The target is molybdenum cofactor cytidylyltransferase from Clostridia, possibly a single domain of it.

Target sequence: MRVYSIILAAGEGRRAGGCKLTKEIKGKPMLEWVVEKASVSDFSGTILVTGKERELGEMLAERYGVVCVYNEKYKEGMSSSLKKGISMLPPDAEGFAVMLGDMPFIEVDTINMLIDEFCKWPEIVVPIFRGKKGHPPIISVRYVEEIFSASGDKGARDVIKKNDRMVRYIEVNDEGTVLDIDFQSDFKVKKI

Starting minibinder sequence: MSFLKELAKAFRELDPDELREAFRIAQRILKSGASEFQRRLFYELMAAYRESLRRRRRRRRRR

Structure prediction before any mutation:
């Protein structure tokens, strides 16, 4: 099954601030951890969508062998960046994971388990950690038209909510799927 | 089974520096509006390049 990663790294501080993607964790930019983990996971390929941190994204794309696309509309929000990433999918793509550039702690083993669950249930898969819905969701390309038709700026969130009966929630033992980063305090405590 | 499968195999035999240069060219072409066939080809090339990068990291991490 051909499942792609779409990394949203175009935000201006909706979660951690645009400039915080360059902040280092153990000698690497935060965004680099996300790109590296995606590149070694079982994805068929990765699309990195950039905005403010365009140069960092281009360097990481070469370093890890991923597609890099600049979303010139990045200030319009997450939905425009997601649509840009989806437009770069190859025609034989069957699903995509929506990964956030400011969530570096999701484990590769968790990502691979979610991909395996999507292969069993090729609709929508969402991780749950101790009752909390997490990231990344994995979504069938059959929902692309609905994503493009949706108004608002919630990325895929509204489409997932509208199609809840098609969502398989996967219990995971990985806090990284739900970890909101207070970058300064979490960095000193959280292993990576 | 397919032409793209045979190209993917050939890409994996390229020298890492050749793969990196091909990746840079493909990335520019992709940004300018690639055809369906070009996109399929670019993703196979990128898979080969990514695989070559993984092999280099494994060698550097060995003992």
């Amino acid at each position: 099954m051909r499942v792609y990663s779409i990394i949203l790294a175009a935000g201006e501080g909706r979660r951690a601030g645009g400039c915080k993607l360059t902040k280092e964790i153990k000698g690497k930019p935060m965004l680099e951890w996300v790109v590296e983990k995606a590149s070694v996971s079982d994805f068929s390929g990765t699309i990195l969508v950039t905005g403010k941190e365009r140069e960092l994204g281009e360097m990481l794309a070469e370093r890890y062998g991923v597609v890099c696309v600049y979303n010139e509309k990045y200030k319009e929000g997450m939905s425009s960046s997601l649509k840009k990433g989806i437009s770069m999918l190859p025609p034989d793509a069957e699903g995509f994971a929506v990964m956030l550039g400011d969530m570096p702690f999701i484990e590769v083993d968790t990502i691979n388990m979610l991909i395996d669950e999507f292969c069993k249930w090729p609709e929508i898969v969402v991780p749950i950690f101790r009752g909390k819905k997490g990231h990344p969701p994995i979504i069938s390309v059959r929902y692309v038209e609905e994503i493009f038709s949706a108004s608002g700026d919630k990325g895929a969130r509204d489409v997932i909510k509208k199609n809840d009966r098609m969502v398989r929630y996967i219990e995971v033992n990985d806090e990284g799927t739900v970890l909101d980063i207070d970058f300064q305090s979490d960095f000193k405590v959280k292993k990576i | 089974m397919s032409f793209l499968k045979e190209l993917a195999k050939a890409f994996r035999e390229l020298d890492p520096d050749e793969l990196r240069e091909a990746f840079r060219i493909a990335q520019r072409i992709l940004k300018s509006g690639a055809s369906e066939f070009q996109r399929r080809l670019f993703y196979e090339l990128m898979a080969a390049y990514r695989e070559s990068l993984r092999r280099r990291r494994r060698r550097r991490r060995r003992r």

All structures and effects described here come from computational prediction, and none has been confirmed by experiment.

## Variant 1: E44W

E44W, in the binder's third helix, is predicted to diminish binding. The glutamate forms a salt bridge with R2 on a target strand, whereas the tryptophan variant cannot be placed reliably on the target. Trading a charge partner for a bulky, neutral ring is a plausible cause, though the uncertain structure cannot show it. The working design, the best so far, remains the starting sequence.

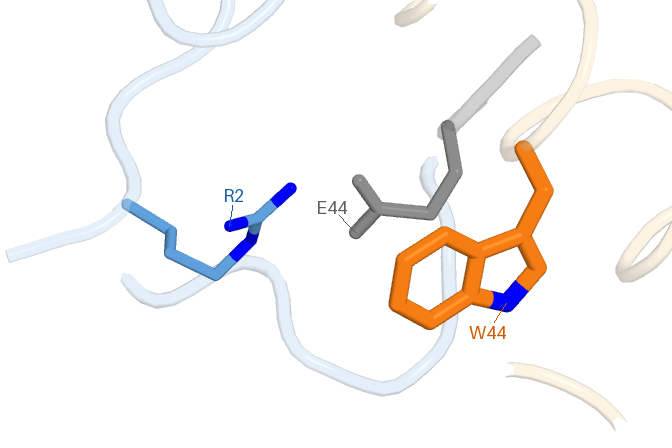
E44W is shown near target R2, with the old side chain in gray, the new one in orange and target residues in blue. Dashes in these pictures mark polar contacts in a single prediction; the text follows the consensus of the predictions, so the two can differ.

## Variant 2: R50E

Further along the same helix, R50E is also expected to diminish binding. The arginine rests against target S39 and hydrogen-bonds to the backbone of target S44. With glutamate, the binder's position is again uncertain. A shorter, negative side chain cannot donate a hydrogen bond to a backbone carbonyl, which may explain the loss, and R50 stays.

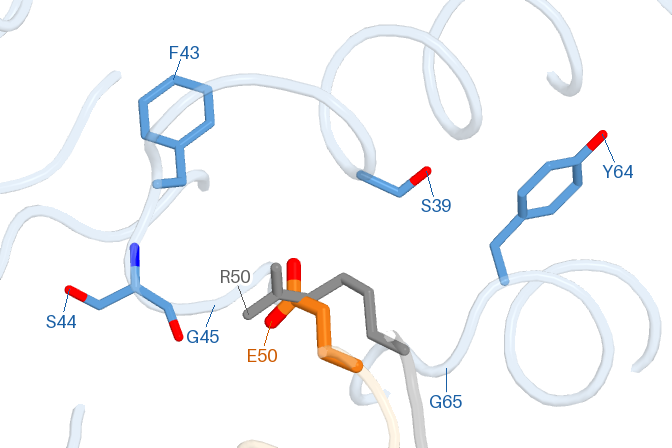
R50E is shown with target S39, F43, S44, G45, Y64 and G65.

## Variant 3: F23Y and Y43F

Together, F23Y in the second helix and Y43F in the third are predicted to boost binding greatly. F23 lies against target A61, E62 and G65. Tyrosine keeps the contact with E62 and adds hydrogen bonds to the backbone of A61, E62 and V66, where a target helix gives way to a loop.

At position 43, phenylalanine gives up a hydrogen bond to the backbone of target M88 but stays nestled among target Y4, I47, V67 and P90, a largely nonpolar patch suited to a plain ring. Binder R39 now reaches target M88 and the L89 backbone, while binder L30 and R54 lose some contacts. Neither substitution can be credited alone, and both enter the working design.

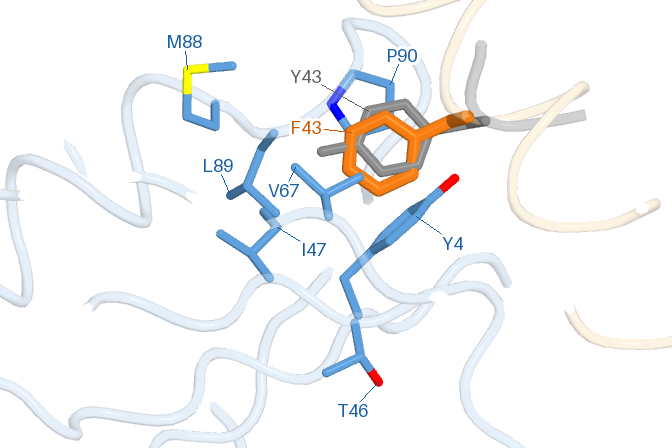
Y43F is shown with target Y4, T46, I47, V67, M88, L89 and P90.

## Variant 4: R40M

A boost in predicted binding follows R40M, in the third helix. Both arginine and methionine lean on P91 in a target loop, so the contacts alone do not explain the gain. Methionine may simply be a better neighbor for the nonpolar proline ring, having no charge to keep solvated. M40 is carried forward.

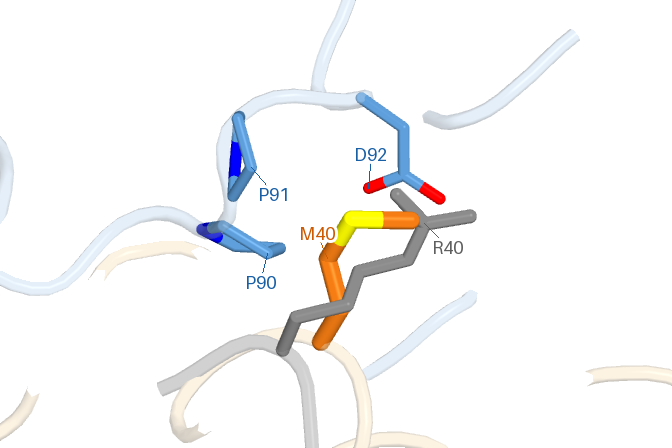
R40M is shown with target P90, P91 and D92.

## Variant 5: Y49K

Y49K, in the third helix, diminishes predicted binding. The tyrosine covers target G65 and hydrogen-bonds to the backbone of target E62. Lysine touches both residues but makes no such bond. Binder R50 gains contact with G65, while binder K31 loses its salt bridge to target E58 and binder M46 leaves target V67. Glycine leaves the target backbone exposed, and a flexible chain probably covers it less well than a flat ring. Y49 is kept.

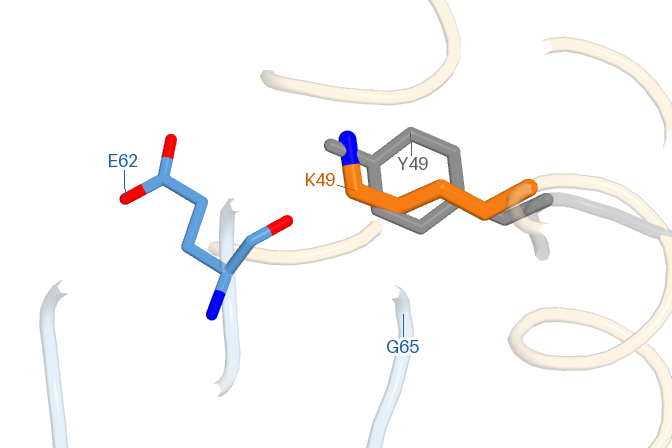
Y49K is shown with target E62 and G65.

## Variant 6: R24A

In the second helix, R24A is predicted to diminish binding. Arginine lies along target E62 and forms a salt bridge with it, while alanine makes no lasting contact with the target. The position seems to need a side chain that reaches E62, although this variant removes length and charge at once and cannot separate them. The working design retains R24.

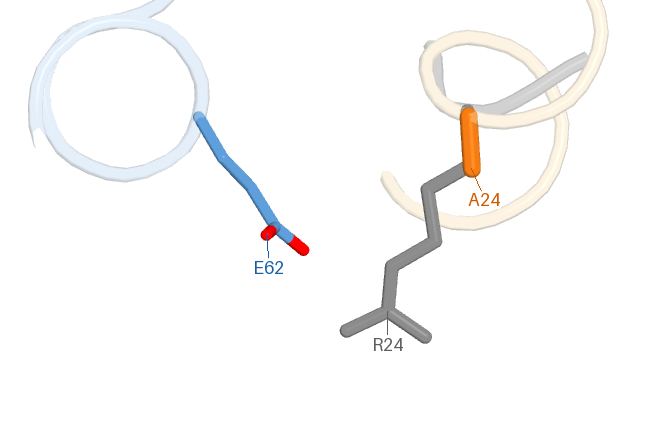
R24A is shown with target E62.

## Variant 7: M46V

With M46V, in the third helix, the model predicts a boost in binding. In the working design, methionine touches only target V67, whereas valine sits against G65, V66 and V67. Binder R50 also gains contact with G65, though binder F43 loses one with target G45. A compact, branched side chain appears to fit this loop-to-strand stretch more closely than a long one, so shortening a residue need not shrink its footprint. V46 joins the working design.

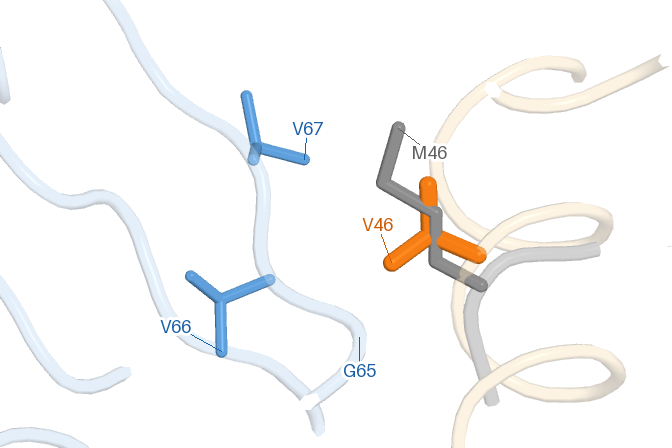
M46V is shown with target G65, V66 and V67.

## Variant 8: R24Q

R24Q leaves predicted binding essentially unchanged. Glutamine still lies against target E62 and replaces the salt bridge with a hydrogen bond, while binder R57 picks up contact with target Y64. Read beside the alanine variant, this suggests that reach and a polar interaction with E62 matter more than positive charge. With no clear gain, R24 remains.

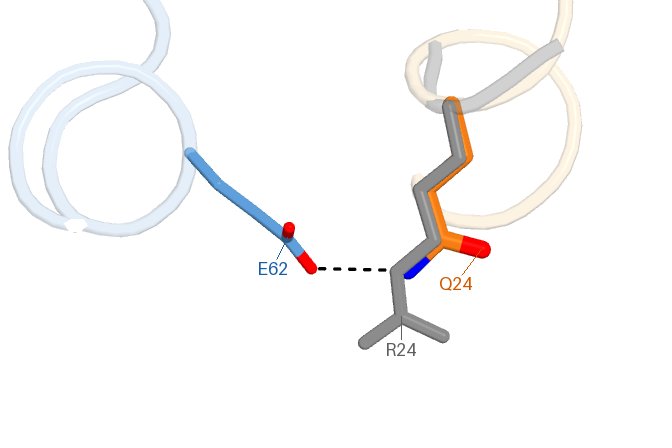
R24Q is shown with target E62.

## Variant 9: R61E

Near the binder's C-terminus, R61E has little effect on predicted binding. Neither arginine nor glutamate holds a lasting contact with the target here. The same charge reversal is costly at position 50, and the difference is probably that position 61 has no partner to lose. The substitution is not adopted.

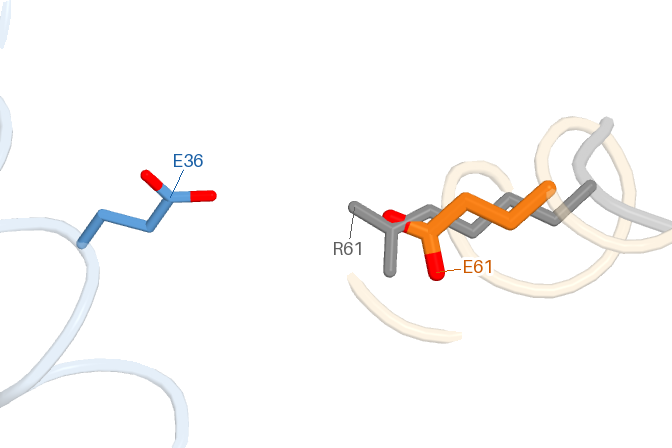
R61E is shown with target E36.

## Variant 10: Y49I

Binding is predicted to diminish with Y49I. Isoleucine still touches target G65 but loses the tyrosine's contact with target E62, including the backbone hydrogen bond. Binder Y23 also loses its hydrogen bonds to the backbone of target A61 and E62, although binder R20 gains a salt bridge with E62. Nonpolar character alone seems insufficient, and the ring at 49 may help support the neighboring contacts. Tyrosine stays.

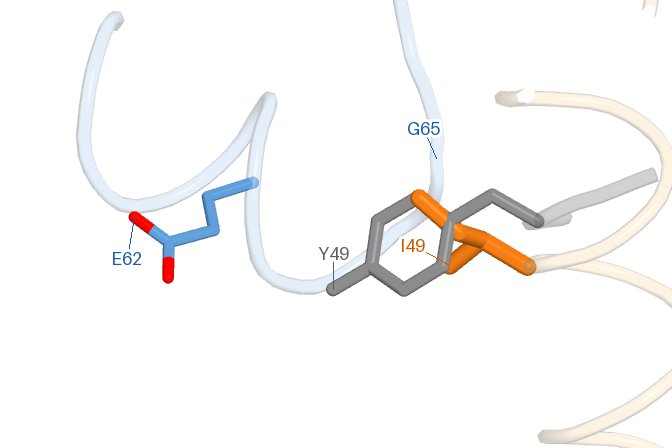
Y49I is shown with target E62 and G65.

## Variant 11: K31Y

K31Y, in the second helix, is predicted to leave binding about where it is. The lysine has no stable target contact in the working design at this stage. Tyrosine hydrogen-bonds to target E58 and the C68 backbone and rests against target C68 and V69, while binder R57 gains contact with target Y64. The contacts do not explain the flat result, a reminder that more of them need not mean a better design. K31 is retained.

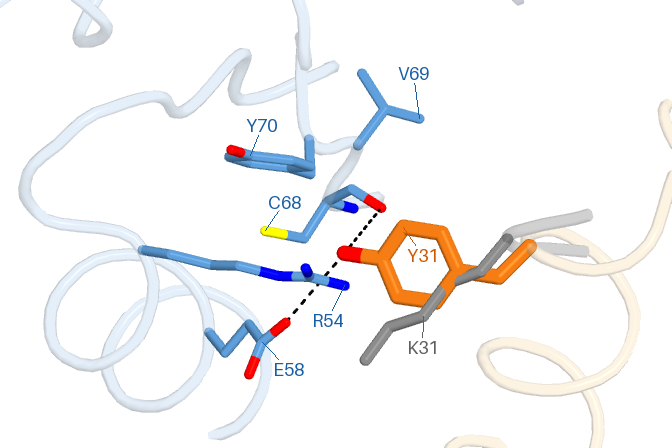
K31Y is shown with target R54, E58, C68, V69 and Y70.

## Variant 12: F42I

F42I, in the third helix, is predicted to boost binding. Phenylalanine presses against target V67, which isoleucine only grazes. The gains appear elsewhere: binder L30 regains contact with V67, and binder R57 lies against target Y64 and hydrogen-bonds to the backbone of target R63. Removing the large ring may let the helices settle more favorably, making the benefit indirect. I42 becomes part of the working design.

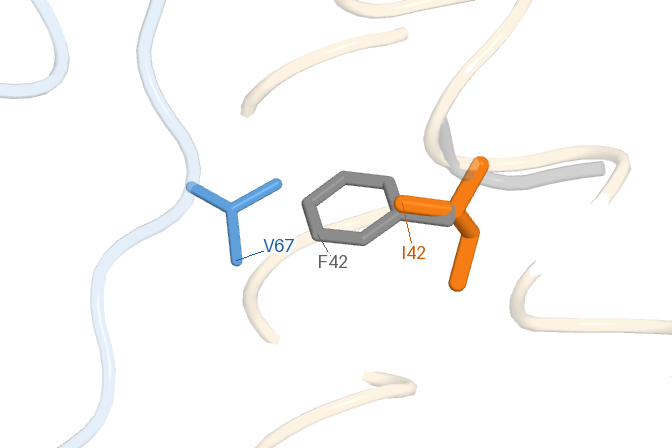
F42I is shown with target V67.

## Variant 13: E36D

Predicted binding holds steady with E36D, early in the third helix. Both acidic side chains touch target P91, and binder M40 gains contact with target D92. This edge of the interface apparently tolerates the shorter side chain without benefiting from it, so E36 is kept.

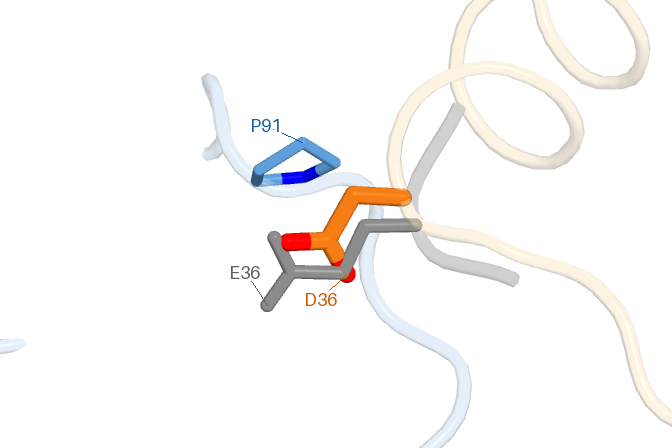
E36D is shown with target P91.

## Variant 14: Y49F

Y49F makes no appreciable difference to predicted binding. Phenylalanine loses the hydrogen bond to the target E62 backbone but lies against both E62 and G65. Binder Y23 loses its bond to the target A61 backbone, and binder R20 gains a salt bridge with E62. Since lysine and isoleucine both fare worse, the aromatic ring appears to be the important feature and the hydroxyl dispensable. The working design keeps Y49.

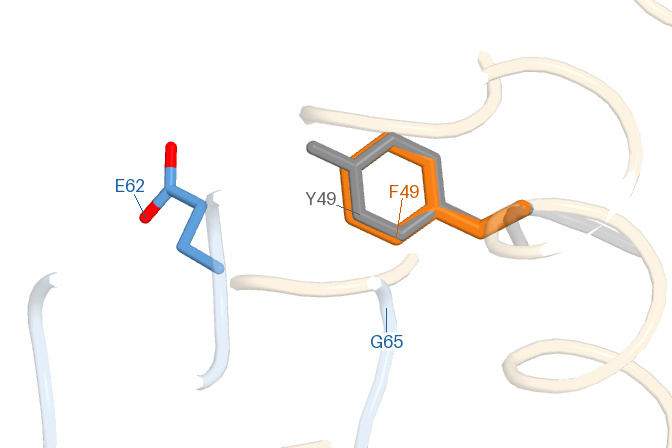
Y49F is shown with target E62 and G65.

## Variant 15: Y23L and L53I

The pair Y23L and L53I is predicted to diminish binding sharply. Leucine at 23 touches target G65 but cannot make tyrosine's hydrogen bonds to the backbone of target A61, E62 and V66. In the third helix, isoleucine at 53 loses leucine's contact with target Y64.

The binder also shifts on the target. Its A34, I42 and F43 find new contacts, but its L30 leaves target V67 and its E44 loses the salt bridge to target R2. Either substitution or both could be responsible, and neither is adopted.

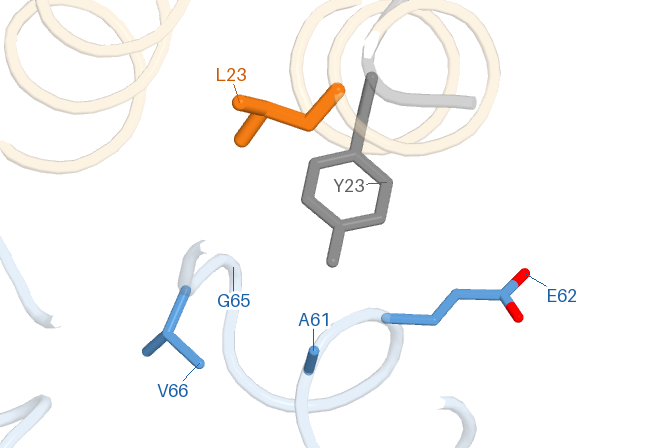
Y23L is shown with target A61, E62, G65 and V66.

## The resulting design

The best design overall carries F23Y, R40M, F42I, Y43F and M46V. It is predicted to bind far better than the starting sequence, and its interface is modelled with confidence.

Final sequence: MSFLKELAKAFRELDPDELREAYRIAQRILKSGASEFQRMLIFELVAAYRESLRRRRRRRRRR

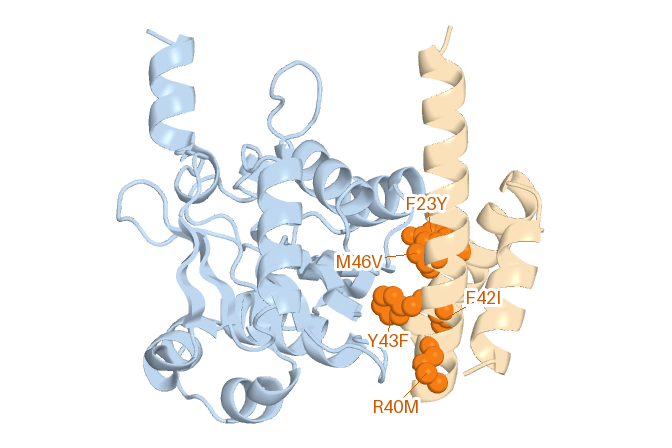
The whole final complex is shown with the target in pale blue, the binder in pale orange and the side chains that differ from the start as orange spheres.

## What this target wants

The predictions favor a binder that covers the target from A61 to C68, together with the nonpolar patch around Y4, I47 and P90. Binder Y23 supplies backbone hydrogen bonds and F43 fills the patch, though their benefit is seen only jointly. Around them, the predictions favor an aromatic ring at 49 over target G65, a compact valine at 46, isoleucine over phenylalanine at 42, and methionine over arginine at 40 beside target P91.

The favored polar side chains are arginine or glutamine at binder position 24 for target E62, glutamate at 44 for target R2, and arginine at 50 near target S39. Binder Q27, L30, R39, L53 and R57 also contribute contacts but are not tested individually. Positions 31, 36 and 61 tolerate the substitutions tried.

The changes to avoid, by these predictions, are alanine at 24, tryptophan at 44, lysine or isoleucine at 49, glutamate at 50, and the combination of leucine at 23 with isoleucine at 53.